# Mutating a minibinder against a DUF4259 protein

The starting design is a helical, 71-residue minibinder directed at a DUF4259 domain-containing protein from Micromonosporaceae.

Target: MAVNRGEGDVGTFGTGPFSSDGALDFLDELAERLPQERAEVLRHMLGYVLANRDLLWREYFPDQVVAAAALVAATLPGGEHLQHRLTQVSDEPSAVTLPEPVPDLATSALQALHFVAGPGGPWHQGWTTETDQAEAQQTIDGLTAILQAANS

Starting design: SKRIERLLRFVRSQDEDTFRRFERAYDAGDGDEFERLGREAAAELRRRGETHMALSFLGRARRIADALRRR

The predicted pose of the binder on its target:
Amino acid sequence: MAVNRGEGDVGTFGTGPFSSDGALDFLDELAERLPQERAEVLRHMLGYVLANRDLLWREYFPDQVVAAAALVAATLPGGEHLQHRLTQVSDEPSAVTLPEPVPDLATSALQALHFVAGPGGPWHQGWTTETDQAEAQQTIDGLTAILQAANS
Amino acid sequence: SKRIERLLRFVRSQDEDTFRRFERAYDAGDGDEFERLGREAAAELRRRGETHMALSFLGRARRIADALRRR
Repeated sequence: MAVNRGEGDVGTFGTGPFSSDGALDFLDELAERLPQERAEVLRHMLGYVLANRDLLWREYFPDQVVAAAALVAATLPGGEHLQHRLTQVSDEPSAVTLPEPVPDLATSALQALHFVAGPGGPWHQGWTTETDQAEAQQTIDGLTAILQAANS
Repeated sequence: SKRIERLLRFVRSQDEDTFRRFERAYDAGDGDEFERLGREAAAELRRRGETHMALSFLGRARRIADALRRR
């Protein structure tokens, strides 16, 4: 079974932060929450992932962690393109955006992102072509830059 | 509904016979069979080196299976 993942492939396992079915499932779940609950959903996920590295991918999945980090980054300087991407992948972008910036989540998002996407992590190791690997790394690098800048 | 649509579309893109098995389990409300199929497909993805894909797919399949069990 071969998985075809190109840049223009909007589907199950794309290389962007909102380009996978798992990420889209998470956005749909978030859209079911009240606007004021969304930051706590993200805080819970990021905290859970960092505290439960042994229980890993039963509750939250690597592409969902990347999507959560991207939702945090979308509220920060440099994250405007992420807001634009949400309008392209969501039927109701306002239902999945945070109602205000959440800078206190930037540290947790960065830590969780590095856990799933660092060497040995499932996001880093999960691509079978050099093109997909490079594109997936560009996603992580872009999010990292935004999240790191929020800590300075 | 979008969750099952996305999952079945992916499965069908990989193998038509596997898709039909997932579809039958879903239509029958058989969460145990749905999860078994999910584990089998995830194991194949993992053997092909698609590690993050396997993890995400398995988790998504388990959530659907749990929903079927609650019916």

Binder helix 4 supplies most of the interface, lying across the target's aromatic F13, W57, F61 and W123 and reaching its acidic D21, D25, E29 and D63. From helix 1, binder R6 forms salt bridges with target D25 and D28, while binder F10 rests against target T12 and F13.

All structures and binding outcomes here are computed predictions, not measurements. Each mutant is compared with the reference, the best design so far.

## R3P

Problem: Should R3P be avoided?

Solution: No, it boosts predicted binding. Arginine and proline both lean against target D25, so contacts do not explain the gain. Proline may suit this spot because helices tolerate its rigid ring in their first turn. R3P joins the reference.

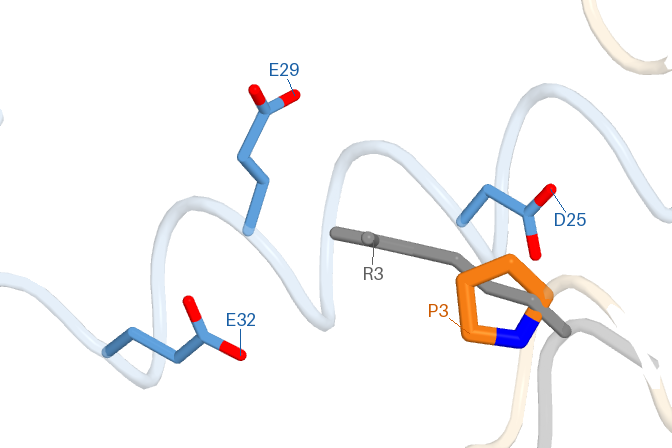
R3P, with the old side chain gray, the new one orange, and target D25, E29 and E32 blue. Only one of the repeated predictions is pictured each time, with dashes for its possible hydrogen bonds; only those that persist from model to model count as bonds in the text.

## H52N and R63K

Problem: True or false: H52N with R63K weakens predicted binding.

Solution: False, predicted binding strengthens. In helix 4, histidine touches target W123, G126 and W127; asparagine gives up W127 and a hydrogen bond to the G126 backbone but adds target F13 and P122. Lysine loses arginine's salt bridge to target E29, keeping contact with target F61 and a hydrogen bond to the E59 backbone. Binder E50 also gains bonds to target R5 and T128. Neither mutation can be credited alone, and both carry forward.

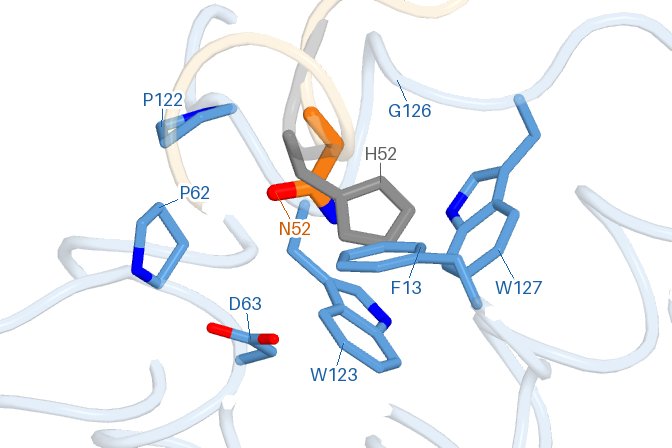
H52N among target F13, P122, W123, G126 and W127.

## D17E and S56N

Problem: Do you estimate that D17E with S56N strengthens, weakens or preserves binding?

Solution: Weakens it greatly, by this estimate. Position 17, in helix 2, stays off the interface. In helix 4, asparagine keeps serine's hydrogen bond to target D63 and meets target F13, which binder M53 releases. The larger side chain may crowd this spot, though the pairing leaves the cause uncertain. The reference stands.

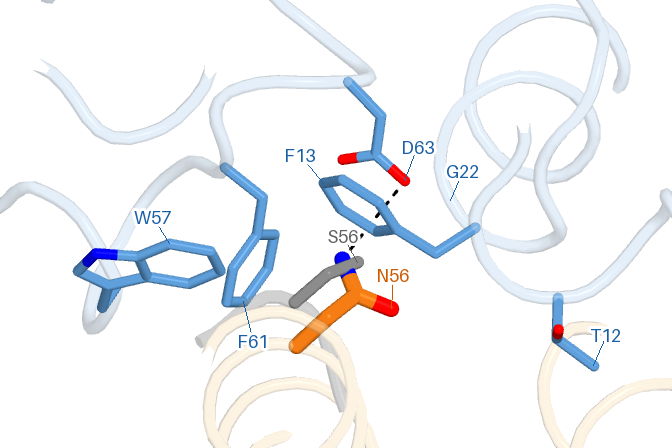
S56N near target F13 and D63.

## D27E

Problem: Is D27E a gain or a loss for binding?

Solution: Seemingly neither; the prediction is a wash. The mutation lengthens an acidic side chain in helix 2 without changing its charge, and neither version holds on to the target. D27 stays.

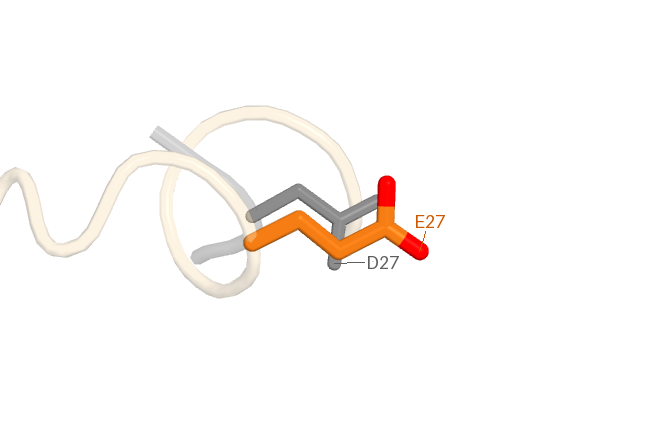
D27E, with no target residue close enough to draw.

## N52E

Problem: Does N52E leave the target bound more firmly than the reference does?

Solution: No, far less firmly, as modelled. Glutamate loses asparagine's contacts with target F13, P122 and W123. It hydrogen-bonds to target T12 but sits close to target D63, where repulsion between the acids probably outweighs that bond. N52 stays.

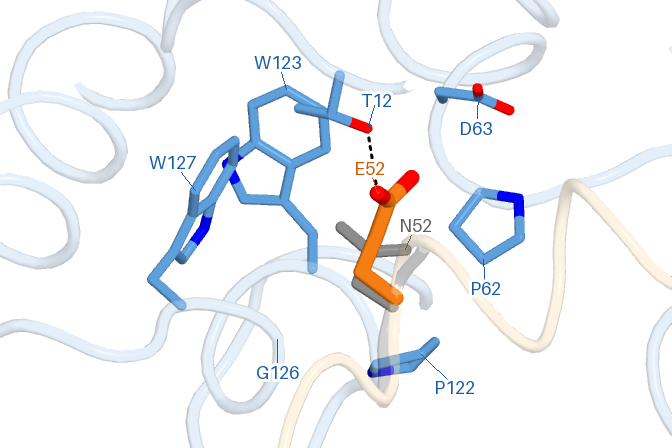
N52E near target T12, D63, P122 and W123.

## R39E

Problem: Should R39E be avoided?

Solution: Not necessarily; it is predicted to be neutral. Neither residue engages the target from this helix 3 position, which likely explains why even a charge reversal passes unnoticed. The reference keeps R39.

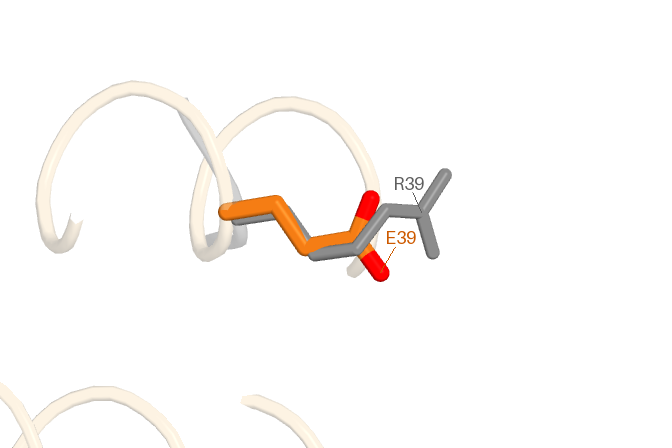
R39E, with no target residue in range.

## E50G

Problem: True or false: E50G makes a weaker binder in the prediction.

Solution: True, it is predicted to be weaker. From the loop before helix 4, glutamate forms a salt bridge with target R5 and a hydrogen bond with target T128. Glycine only grazes target G126, and binder N52 slips off target F13 and P122. Lacking a side chain, the loop may become too flexible to position its neighbours. E50G is dropped.

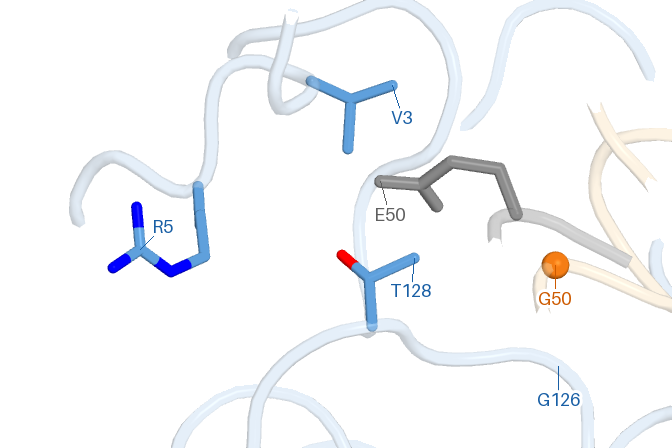
E50G beside target R5, G126 and T128.

## L55N

Problem: What is your best estimate: does L55N strengthen, weaken or preserve binding?

Solution: Weakens it sharply, by this estimate. Leucine, in helix 4, fits against target W57, P62 and P122, whereas asparagine retains only W57. A polar amide is probably a poor match for this hydrophobic patch of tryptophan and proline rings. L55 stays.

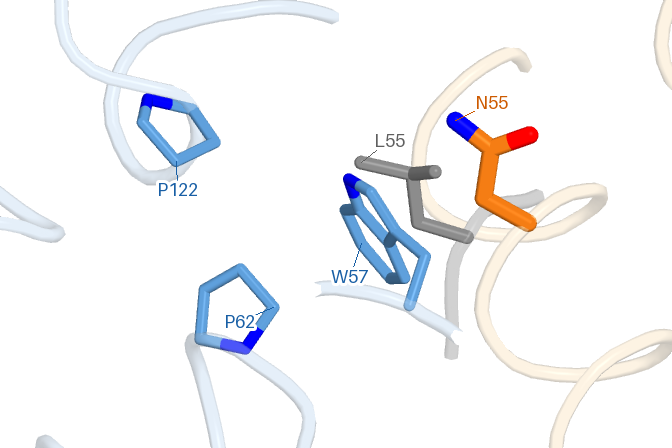
L55N against target W57, P62 and P122.

## F19Y

Problem: In your view, is F19Y a gain or a loss?

Solution: Apparently neither, as computed binding hardly moves. Tyrosine adds a hydroxyl to a helix 2 ring that has no lasting contact with the target before or after. The reference is unchanged.

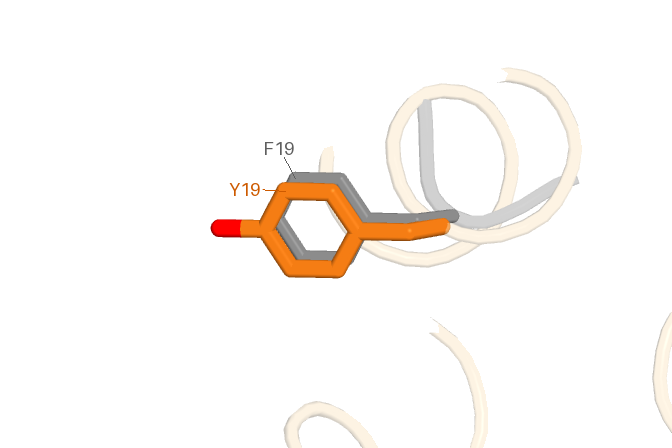
F19Y, with no target residue nearby to show.

## R62K

Problem: Does the R62K mutant hold the target more firmly than the reference?

Solution: No, less firmly, according to the prediction. Arginine, in helix 4, lies near the like-charged target R58, while lysine makes no persistent contact. Separating positive charges might seem helpful, so the contacts leave this loss unexplained. R62 stays.

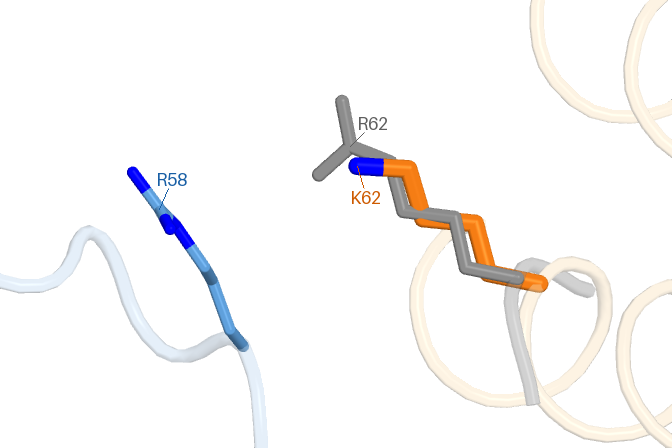
R62K beside target R58.

## T18I and S56N

Problem: Should T18I with S56N be avoided?

Solution: Yes, predicted binding drops steeply. Position 18, in helix 2, engages the target in neither form. N56 preserves serine's hydrogen bond to target D63, but the binder shifts, and its E50 loses the bonds to target R5 and T128. S56N, shared with an earlier large loss, is the likelier cause. Neither mutation is kept.

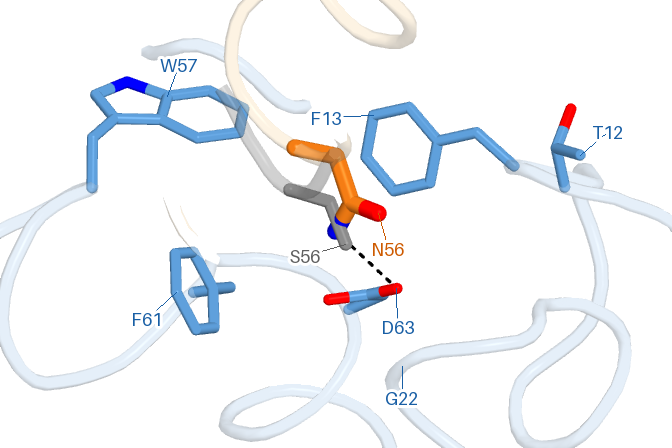
S56N amid target F13, W57, F61 and D63.

## D66Y

Problem: True or false: D66Y weakens modelled binding.

Solution: True, it is modelled as weaker. Aspartate, in helix 4, just brushes target R58; tyrosine finds no regular partner, and binder E50 loses its hydrogen bond to target T128. The acid may help offset nearby positive charges, though the evidence is thin. D66 stays.

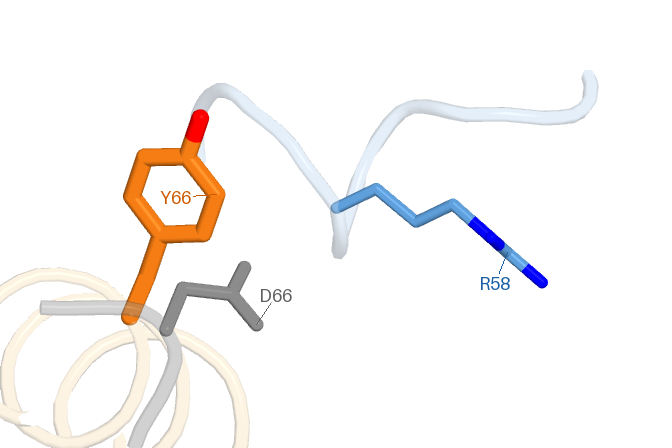
D66Y near target R58.

## K63V

Problem: Would you expect K63V to strengthen, weaken or preserve binding?

Solution: It weakens it greatly, by this estimate. Lysine lies along target E59 and F61 and hydrogen-bonds to the E59 backbone. Valine, short and nonpolar, merely skims F61, and binder E50 loses its salt bridge to target R5. Reach and a hydrogen-bond donor both seem to matter. K63 stays.

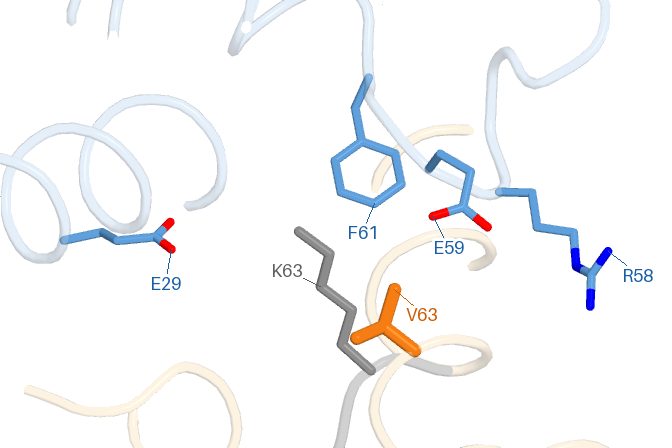
K63V near target E29, E59 and F61.

## M53E and S56N

Problem: Is M53E with S56N a gain or a loss?

Solution: Seemingly a large loss in predicted binding. Methionine, in helix 4, touches target V3 and F13; glutamate leaves V3 and hydrogen-bonds to target T12 and the F13 backbone. N56 keeps the bond to target D63 and also meets F13, while binder E50 detaches from target R5 and T128. Because the other S56N mutants also fare badly, the effect of M53E is unknown. Both mutations are dropped.

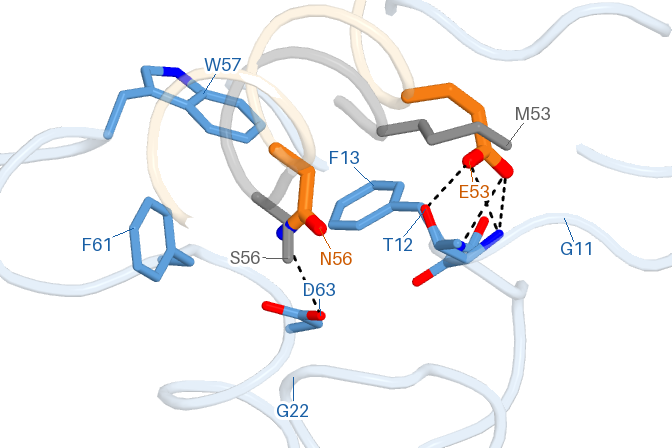
M53E and S56N beside target T12, F13 and D63.

## K63L

Problem: Is the target bound more firmly with K63L than with the reference?

Solution: No, less firmly, as computed. Leucine maintains contact with target F61 but loses lysine's hold on target E59, including the backbone hydrogen bond. Its fuller contact with F61 may explain why it costs less than valine. K63 remains.

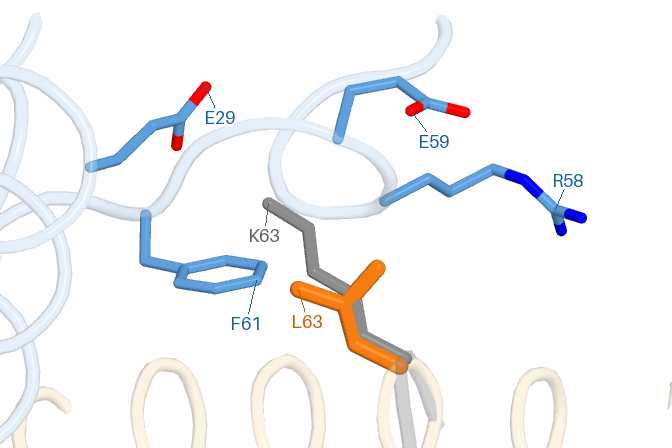
K63L beside target E59 and F61.

## R62W

Problem: Should R62W be avoided?

Solution: Yes, expected binding drops. Tryptophan removes the like-charge pairing with target R58 and settles against target W57 and R58. These apparently favorable contacts do not account for the loss, a reminder that more contact need not improve a design. R62 remains.

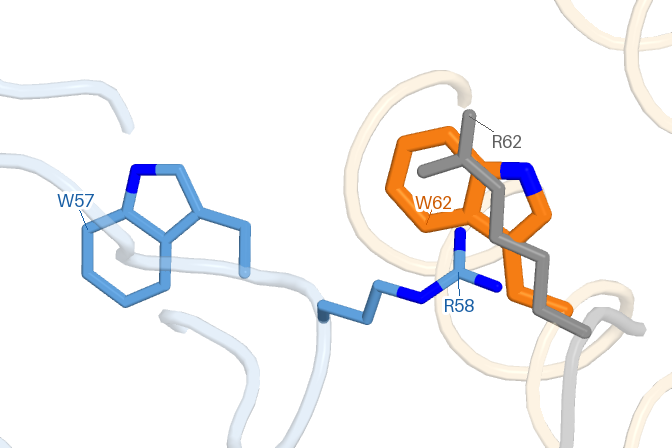
R62W beside target W57 and R58.

## R60Q

Problem: True or false: R60Q lowers predicted affinity.

Solution: True, and the predicted fall is large. Arginine, in helix 4, forms salt bridges with target D21 and D25 and rests on target F61. Neutral glutamine holds only D25, with a hydrogen bond. The binder moves, and its N52 loses target F13, P122 and G126, suggesting that arginine anchors the whole helix. R60 stays.

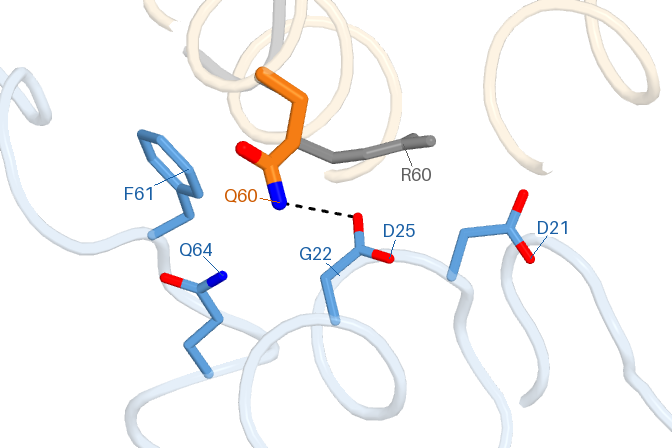
R60Q near target D21, D25 and F61.

## E50Q

Problem: By your estimate, does E50Q strengthen, weaken or preserve binding?

Solution: Strengthens it, by this estimate. Glutamine gives up glutamate's bonds to target R5 and T128, only lightly touching target G126 and T128. Binder N52 trades target P122 for Q125, hydrogen-bonding to its backbone. The salt bridge thus looks dispensable: unlike glycine, glutamine may support the loop while letting N52 resettle. E50Q joins the reference.

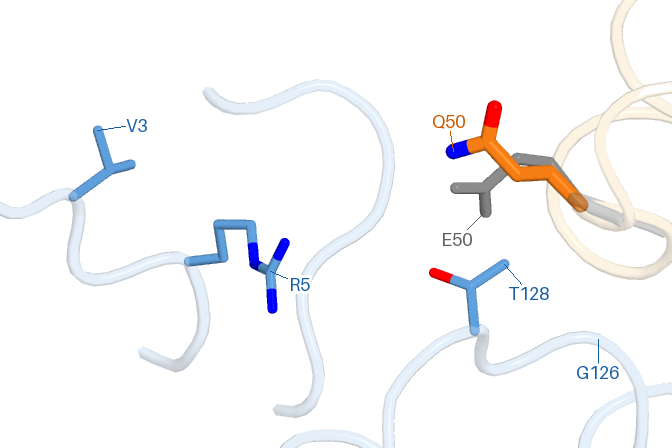
E50Q near target R5, G126 and T128.

## R62M

Problem: Would you call R62M a gain or a loss?

Solution: Seemingly a loss in predicted binding. Methionine rests against target R58 without arginine's like charge, so again the contacts offer no explanation. Since lysine and tryptophan also lose, arginine may serve some role within the binder. R62 is retained.

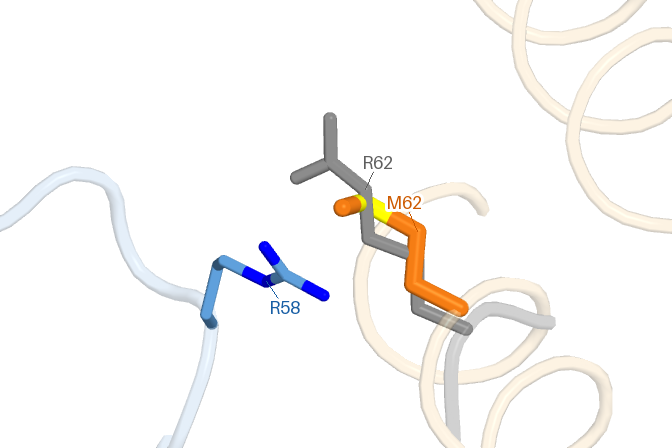
R62M beside target R58.

## The final design

The best design carries R3P, E50Q, H52N and R63K. It is predicted to bind far better than the start, with a confidently modelled interface.

Final sequence: SKPIERLLRFVRSQDEDTFRRFERAYDAGDGDEFERLGREAAAELRRRGQTNMALSFLGRARKIADALRRR

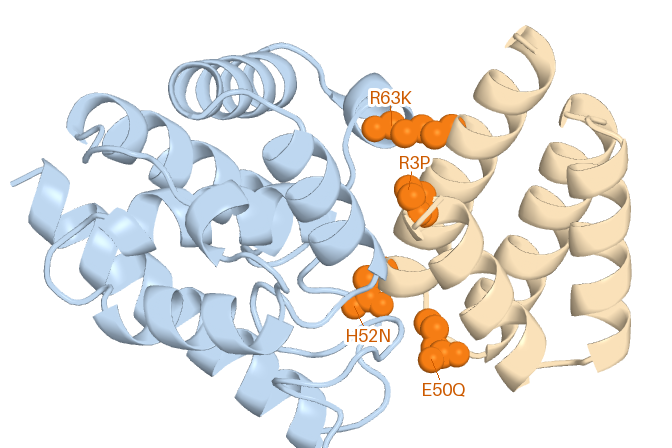
The final complex, with the target pale blue, the binder pale orange and the mutated side chains as orange spheres.

## What this target wants

The predictions favor positive side chains facing the target's acids: binder R6 at target D25 and D28, and binder R60 at target D21 and D25. Binder position 63 prefers a long hydrogen-bond donor such as lysine, which in the final design reaches target E29, F61 and the E59 backbone.

They also favor hydrophobic cover, with binder L55 over target W57 and P62; binder M53 sits alongside on target F13. Small, neutral polar residues suit binder positions 52 and 56, near target D63. Supporting choices in the binder are proline at 3, glutamine at 50, arginine at 62 and aspartate at 66.

The predictions disfavor glycine at binder position 50, an acid at 52, an amide at 55 or 60, and aliphatic residues at 63. Asparagine at 56 is probably best avoided too, although it is never tested alone. The single mutations away from the interface make little predicted difference.